The target was a bacterial DNA-binding protein of the MmcQ/YjbR family.

Target sequence: MTDPIRTWPELRDFAVALDLPKVEDAVSWGNPNLKAHGKLWCWWSPYIDAAIFKGAIEEREMLMQADPETFVIHDHYAKSGLVLVAGGKLDRDWAEARLRRTWRDLAPKKWLAVYDARQ

Starting minibinder: SPMTPAEQEEAIERIARRYGLSREEAREVFAAFDPDDPEDRAYLRRIREGPSDEDEDRRIFRGAGGLR

Co-folded model of the target and the binder:
Amino acid sequence: MTDPIRTWPELRDFAVALDLPKVEDAVSWGNPNLKAHGKLWCWWSPYIDAAIFKGAIEEREMLMQADPETFVIHDHYAKSGLVLVAGGKLDRDWAEARLRRTWRDLAPKKWLAVYDARQ
Amino acid sequence: SPMTPAEQEEAIERIARRYGLSREEAREVFAAFDPDDPEDRAYLRRIREGPSDEDEDRRIFRGAGGLR
């Protein structure tokens, strides 16, 4: 039994603990974030208390319809393929699955094929 | 048409820079490309000519108010 993730330090520590290669701490215009394969992977919104992950807009709309207390949005992100999860509503199993899937999606396709062959 | 050795090294350097890879890792990624696959050729073209990922950071974060 685990508490939901409530804060950026909790999300950052959780994501780093997955021990995936090509993950780096970064700061962009003063905003802490994690990069995977040199690209934005996950962060915390400075506009609303929410974690941010990559995801299709259609998927975000479906998640928000199904669970609007958990899956939220801000106009700043509305046109971007991002899924936002309210702080304190971020389930750890959901977060791990999202992080692993998006880490793979961000990888160069051929790099990932070589990586998978070595496992 | 096949890339010249100089073109190959440039592509490898761009892969390394774009994805934060060592030269050896970028060489492995490059070696996995199939030059007869149109999708792989299009990907290499984007690596050589595409914009940097810095533009996403700017779009998402500039003016957002950081840790202050």

All structures and binding effects described here were computed, not measured.

## Variant 1: G20R and R62V

Binder Gly20, in a loop, only grazed target Lys22, while binder Arg62, in helix 4, lay against target Trp29. With both replacements, the design was predicted to bind better than the start and became the running best.

Arg20 formed a salt bridge with target Glu24 and rested on target Gly38, and Val62 kept the tryptophan contact. Binder Asp53 gained a salt bridge to target Lys39, while binder Glu56 lost its contacts with target Leu40 and Lys54. A less flexible loop or a smaller, uncharged neighbor for the tryptophan may have helped, but neither replacement could be credited alone.

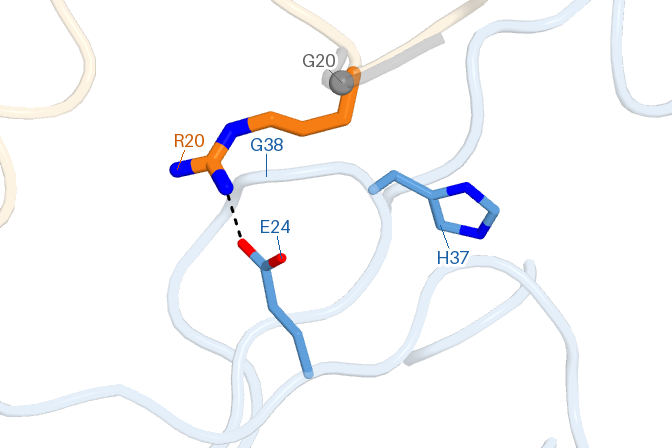
G20R beside target Glu24, His37 and Gly38, with the old residue gray, the new side chain orange and target residues blue. Only one of the repeated predictions is pictured each time, with dashes for its possible hydrogen bonds; only those that persist from model to model count as bonds in the text.

## Variant 2: D53E and R58A

In binder helix 4, Asp53 had a salt bridge to target Lys39, and Arg58 leaned on target Trp29. Predicted affinity was essentially unchanged, so the running best stayed. Glu53 only brushed target Gly38 and Lys39, Ala58 still reached the tryptophan, and binder Phe61 gained a backbone hydrogen bond to target Tyr47. The salt bridge seemed dispensable, unless other changes offset its loss.

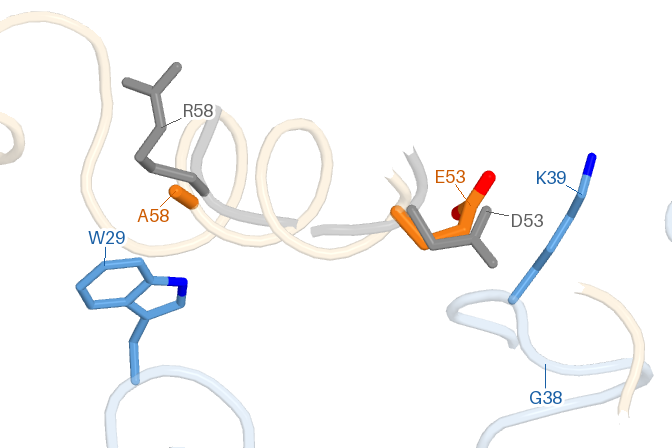
D53E and R58A with target Trp29, Gly38 and Lys39.

## Variant 3: E28M

Glu28, in binder helix 2, was paired with target Arg118. The methionine variant was predicted to bind about as well as the running best and was not kept. Met28 lay against target Val114 instead, perhaps trading a salt bridge for a nonpolar contact of similar worth.

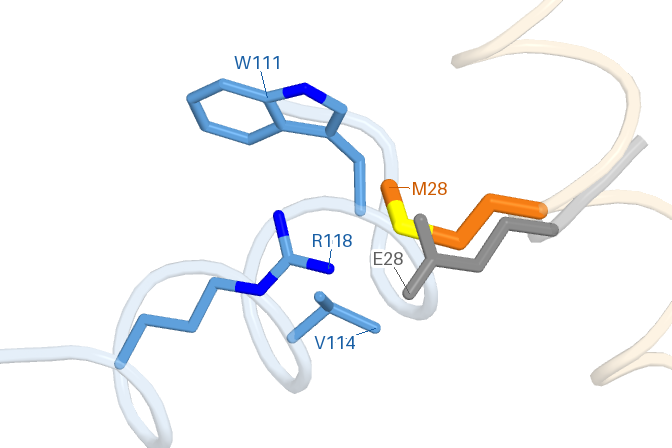
E28M with target Trp111, Val114 and Arg118.

## Variant 4: R20T

This replacement removed the binder arginine that bridged to target Glu24 and touched target Gly38. Predicted affinity held level, and Arg20 was retained. Thr20 made only glancing contact with target Glu24, His37 and Gly38. That suggested the arginine's salt bridge was not the main source of the gain in variant 1.

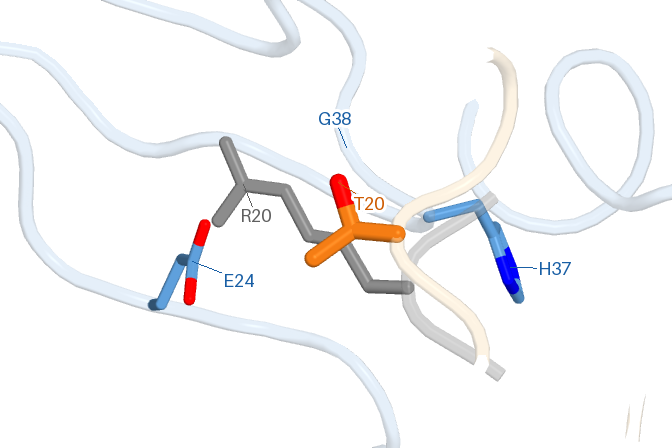
R20T with target Glu24, His37 and Gly38.

## Variant 5: F33Q

Phe33, in the binder loop after helix 2, rested against target Lys110. With glutamine there, predicted affinity was much higher, and this became the running best.

Gln33 touched the same lysine. Elsewhere, binder Glu25 gained packing and a hydrogen bond with target Trp111, and binder Arg18 no longer sat close to the like charge of target Lys39. A polar amide may suit the lysine's surroundings better than an aromatic ring, letting nearby residues settle more favorably.

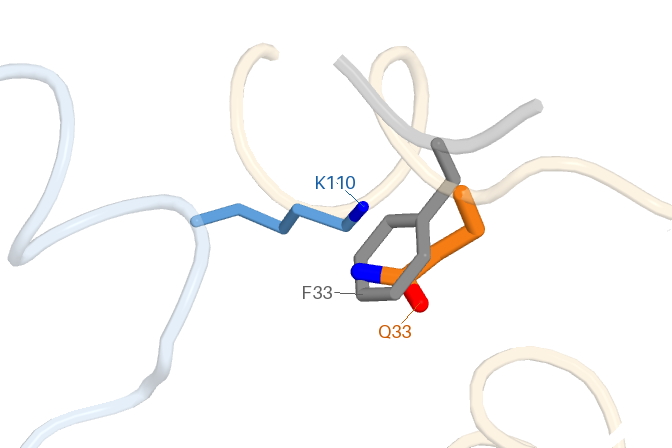
F33Q beside target Lys110.

## Variant 6: R18K and D57P

Arg18, in binder helix 1, skimmed target His37, Gly38 and Lys39. Asp57, in binder helix 4, touched target Trp29 and formed a salt bridge with target Lys35. The variant was predicted to bind much worse and was dropped. It could not be placed reliably on the target. Proline lacks the backbone hydrogen a helix needs, making D57P the likelier cause, though the replacements were not separated.

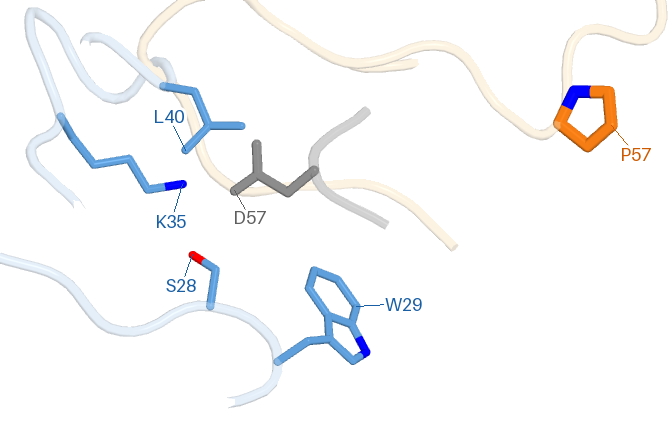
D57P, with the variant laid onto the earlier design's pose, near target Ser28, Trp29, Lys35 and Leu40.

## Variant 7: L67F

Leu67, in the binder's terminal loop, had only a faint contact with target Trp29. Phenylalanine made no appreciable difference to predicted affinity and was not adopted. Phe67 found no consistent partner on the target, so the tail probably contributed little.

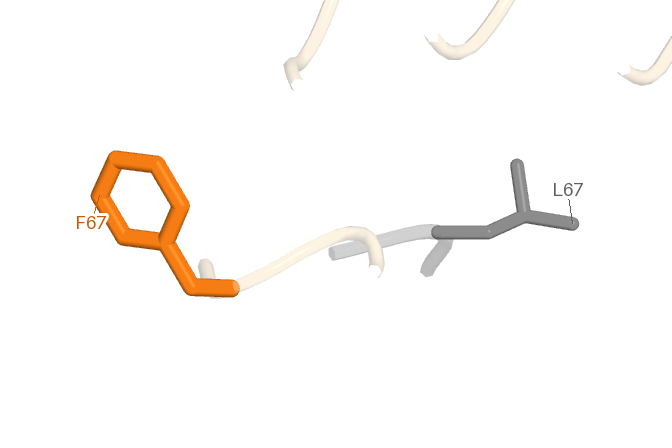
L67F, with the old binder laid onto the new pose and no target residue close enough to draw.

## Variant 8: D53G and R58A

Binder Asp53 lay against target Lys39 and paired with its charge, while binder Arg58 touched target Trp29. Predicted affinity was lower, and the running best stood.

Gly53 had no lasting target contact, whereas Ala58 still met the tryptophan. Binder Glu25 lost its hold on target Trp111, and binder Arg18 again approached target Lys39. Since R58A and loss of the salt bridge had both been tolerated in variant 2, the likelier problem was glycine loosening the start of helix 4.

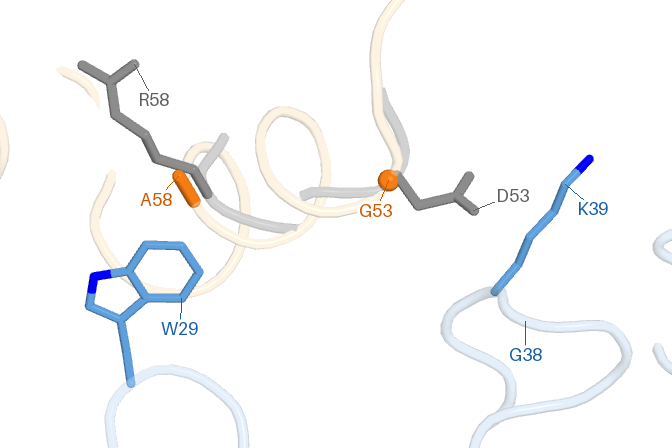
D53G and R58A with target Trp29, Gly38 and Lys39.

## Variant 9: F61W

Phe61, in binder helix 4, sat among target Ser28, Trp29, Asn31, Leu40 and Trp43. The tryptophan variant was predicted to bind worse and was set aside. Trp61 kept those neighbors and added target Asn33, while binder Asp53 lost its packing against target Lys39. The larger ring may have fitted the site less comfortably and nudged the helix.

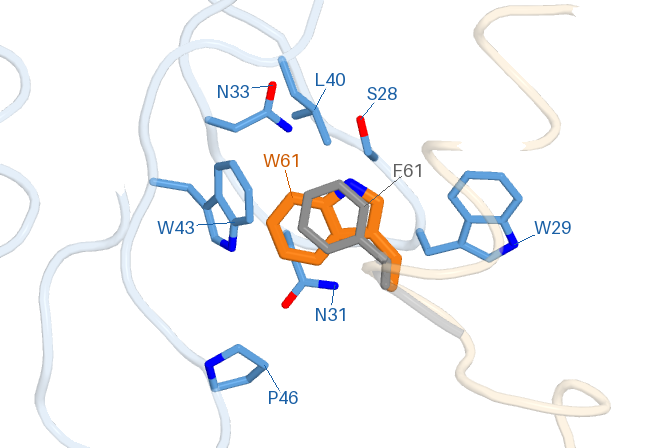
F61W among target Ser28, Trp29, Asn31, Asn33, Leu40, Trp43 and Pro46.

## Variant 10: E54N

Glu54, early in binder helix 4, lay against target Trp29. Predicted affinity was far lower with asparagine, so glutamate stayed. No dependable bound arrangement emerged, and the old contact alone did not explain so large an effect. Asparagine favors helices less than glutamate and lacks the negative charge that stabilizes a helix's first turn, so the helix may have suffered.

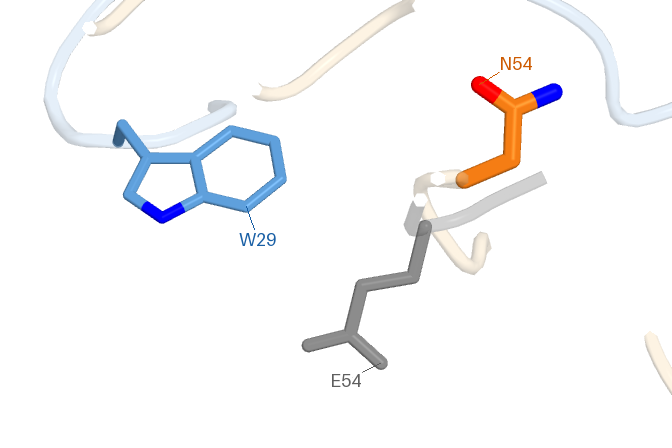
E54N beside target Trp29.

## Variant 11: Y43F

Tyr43, in binder helix 3, only just reached target Pro108. Without its hydroxyl, the design was predicted to bind better, and it was carried forward as the running best. Phe43 settled against the proline, probably because a wholly nonpolar ring could approach that nonpolar surface without burying a polar group.

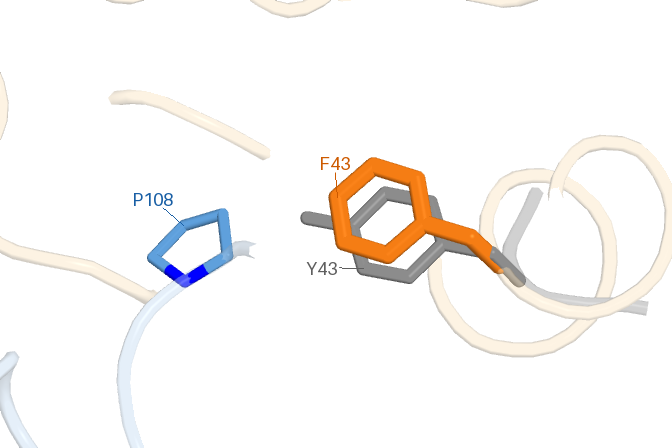
Y43F beside target Pro108.

## Variant 12: V62A

Binder Val62 was in contact with target Trp29. Trimming it to alanine left predicted affinity about where it was, and valine was retained. Ala62 still touched the tryptophan, and binder Asp57 gained packing and a hydrogen bond with target Ser28. A small side chain appeared sufficient at position 62.

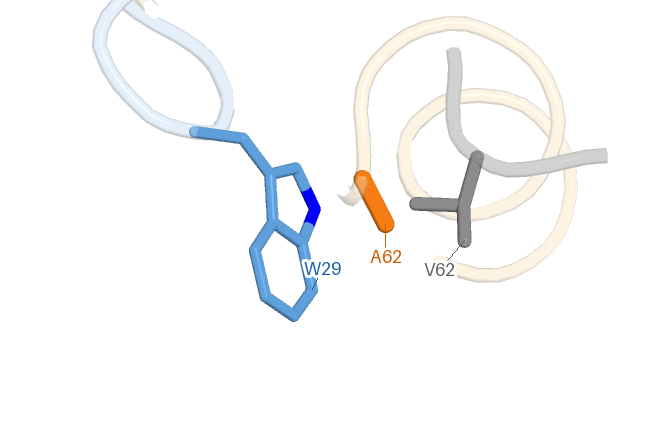
V62A beside target Trp29.

## Variant 13: V29R and D57V

Val29, in binder helix 2, nestled against target Lys110 and Trp111. Binder Asp57 bridged to target Lys35 and touched target Leu40. Together the replacements gave much lower predicted affinity, and neither was kept.

The binder's placement was too uncertain to assign contacts. Arginine would bring bulk and positive charge beside a target lysine, and β-branched valine could strain helix 4. Either or both may have been responsible.

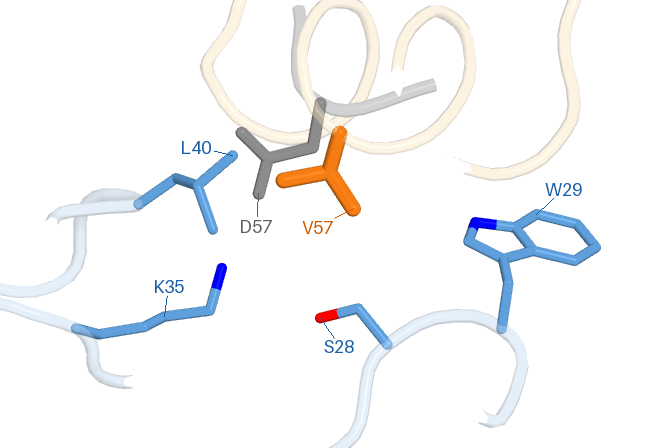
D57V with target Ser28, Trp29, Lys35 and Leu40.

## Variant 14: R58A

Binder Arg58, which leaned on target Trp29, was now replaced alone. The variant was predicted to bind neither better nor worse, leaving the running best in place. Ala58 preserved the contact, suggesting that the arginine's charged tip added little and supporting D53G as the cause of the loss in variant 8.

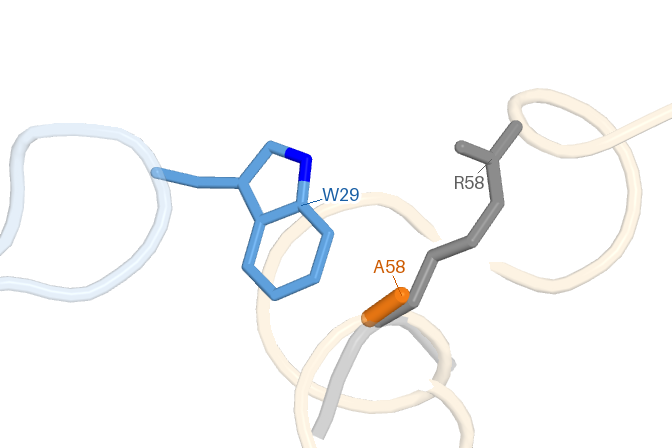
R58A beside target Trp29.

## Variant 15: L21Y and D57A

Binder Leu21, in a loop, touched target Trp111, and binder Asp57 engaged target Lys35 and Leu40. Predicted affinity was comparable to that of the running best, which was kept.

Tyr21 spread across target Lys22, Pro108 and Trp111 and hydrogen-bonded to target His37. Ala57 touched target Trp29 and Leu40, with no salt bridge. Binder Glu25 lost its hydrogen bond to target Trp111, and binder Gln33 left target Lys110. Gains and losses may have cancelled, or position 57 may need a helix-friendly residue more than a charge.

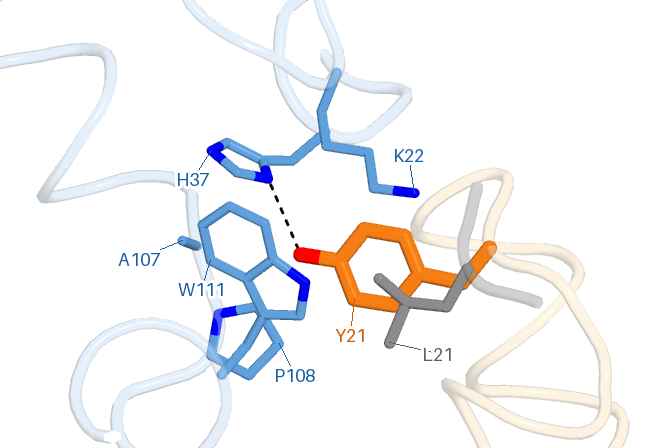
L21Y with target Lys22, His37, Ala107, Pro108 and Trp111.

## Variant 16: I60V

Ile60, in binder helix 4, sat against target Leu40 and Trp43 and had a backbone hydrogen bond to target His76. Valine brought no clear change in predicted affinity and was not carried forward. Val60 preserved all these interactions, so isoleucine's extra carbon seemed unnecessary.

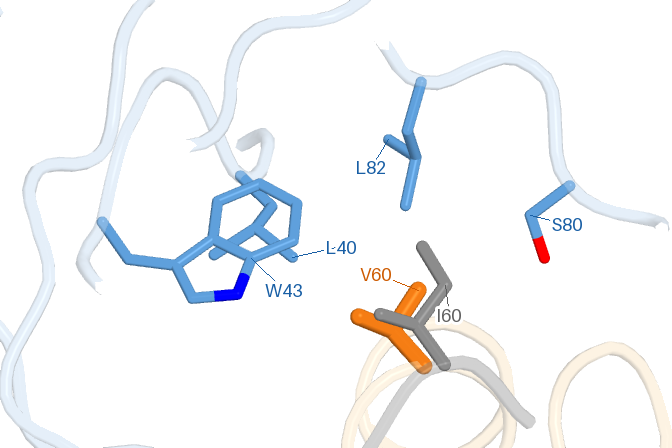
I60V with target Leu40, Trp43, Ser80 and Leu82.

## Variant 17: Y19F

Tyr19, in binder helix 1, rested on target Lys39 and Pro108. The variant was predicted to bind much like the running best, and tyrosine stayed. Phe19 had the same partners, suggesting that the ring made the contact and that the hydroxyl, unlike the one at binder position 43, mattered little.

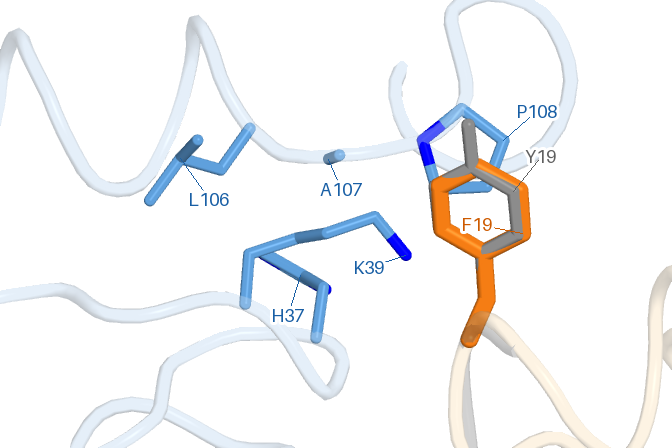
Y19F with target His37, Lys39, Leu106, Ala107 and Pro108.

## Variant 18: R58A and I60F

Binder Arg58 touched target Trp29, while binder Ile60 met target Leu40, Trp43 and, through a backbone hydrogen bond, His76. Predicted affinity scarcely moved, and neither replacement was adopted.

Both new residues kept those contacts, and Phe60 also reached target Ser80 and Leu82. However, target Lys35 lost its salt bridge to binder Asp57 and lay near the like charge of binder Arg20. Poorer electrostatics may have offset the added packing.

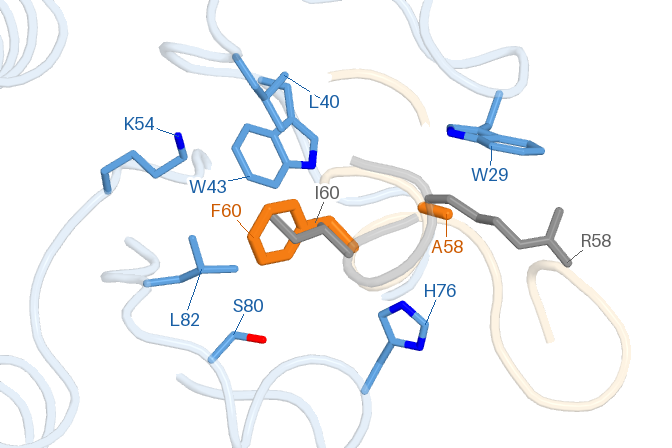
I60F and R58A with target Trp29, Leu40, Trp43, Lys54, His76, Ser80 and Leu82.

## The overall best

Variant 11, carrying G20R, F33Q, Y43F and R62V, was the best of the series. It was predicted to bind much better than the start, with a confidently modelled interface.

Final sequence: SPMTPAEQEEAIERIARRYRLSREEAREVFAAQDPDDPEDRAFLRRIREGPSDEDEDRRIFVGAGGLR

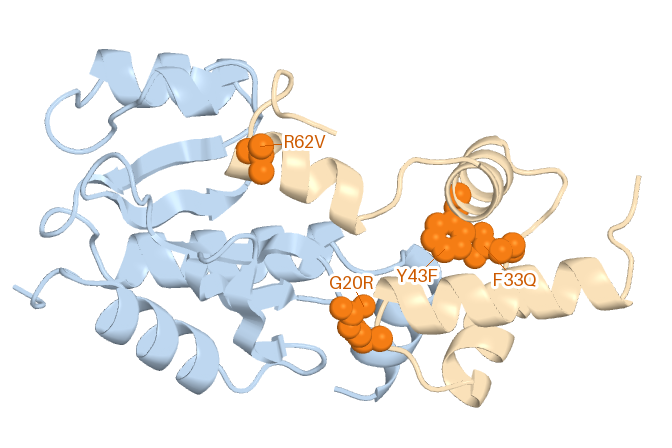
The whole final complex, with the target pale blue, the binder pale orange and side chains that differ from the start as orange spheres.

## What this target wants from a binder

The predictions favored a binder that held two patches. At the first, binder helix 4 covered target Trp29, Leu40 and Trp43. Binder position 61 did better with phenylalanine than tryptophan, position 60 accepted nonpolar side chains of several sizes, and alanine sufficed at 58 and 62. Glutamate was strongly preferred to asparagine at 54. Binder Asp53 and Asp57 paired with target Lys39 and Lys35, although some variants lost one of these salt bridges with no net predicted cost.

At the second patch, around target Pro108, Lys110 and Trp111, the clearest predicted gains came from polar glutamine at binder position 33 and nonpolar phenylalanine at 43. An aromatic ring at binder position 19, nonpolar Leu21, Val29 and Ala32, and acidic Glu25 and Asp40 completed this face. Binder positions 20, 28 and 67 tolerated the alternatives tried.

The predictions argued against a larger ring at 61 and against poor helix formers in helix 4: asparagine at 54 and, less certainly, glycine at 53 and proline or valine at 57. Arginine at binder position 29 was also suspect, though like those glycine, proline and valine replacements it was only tried alongside another change.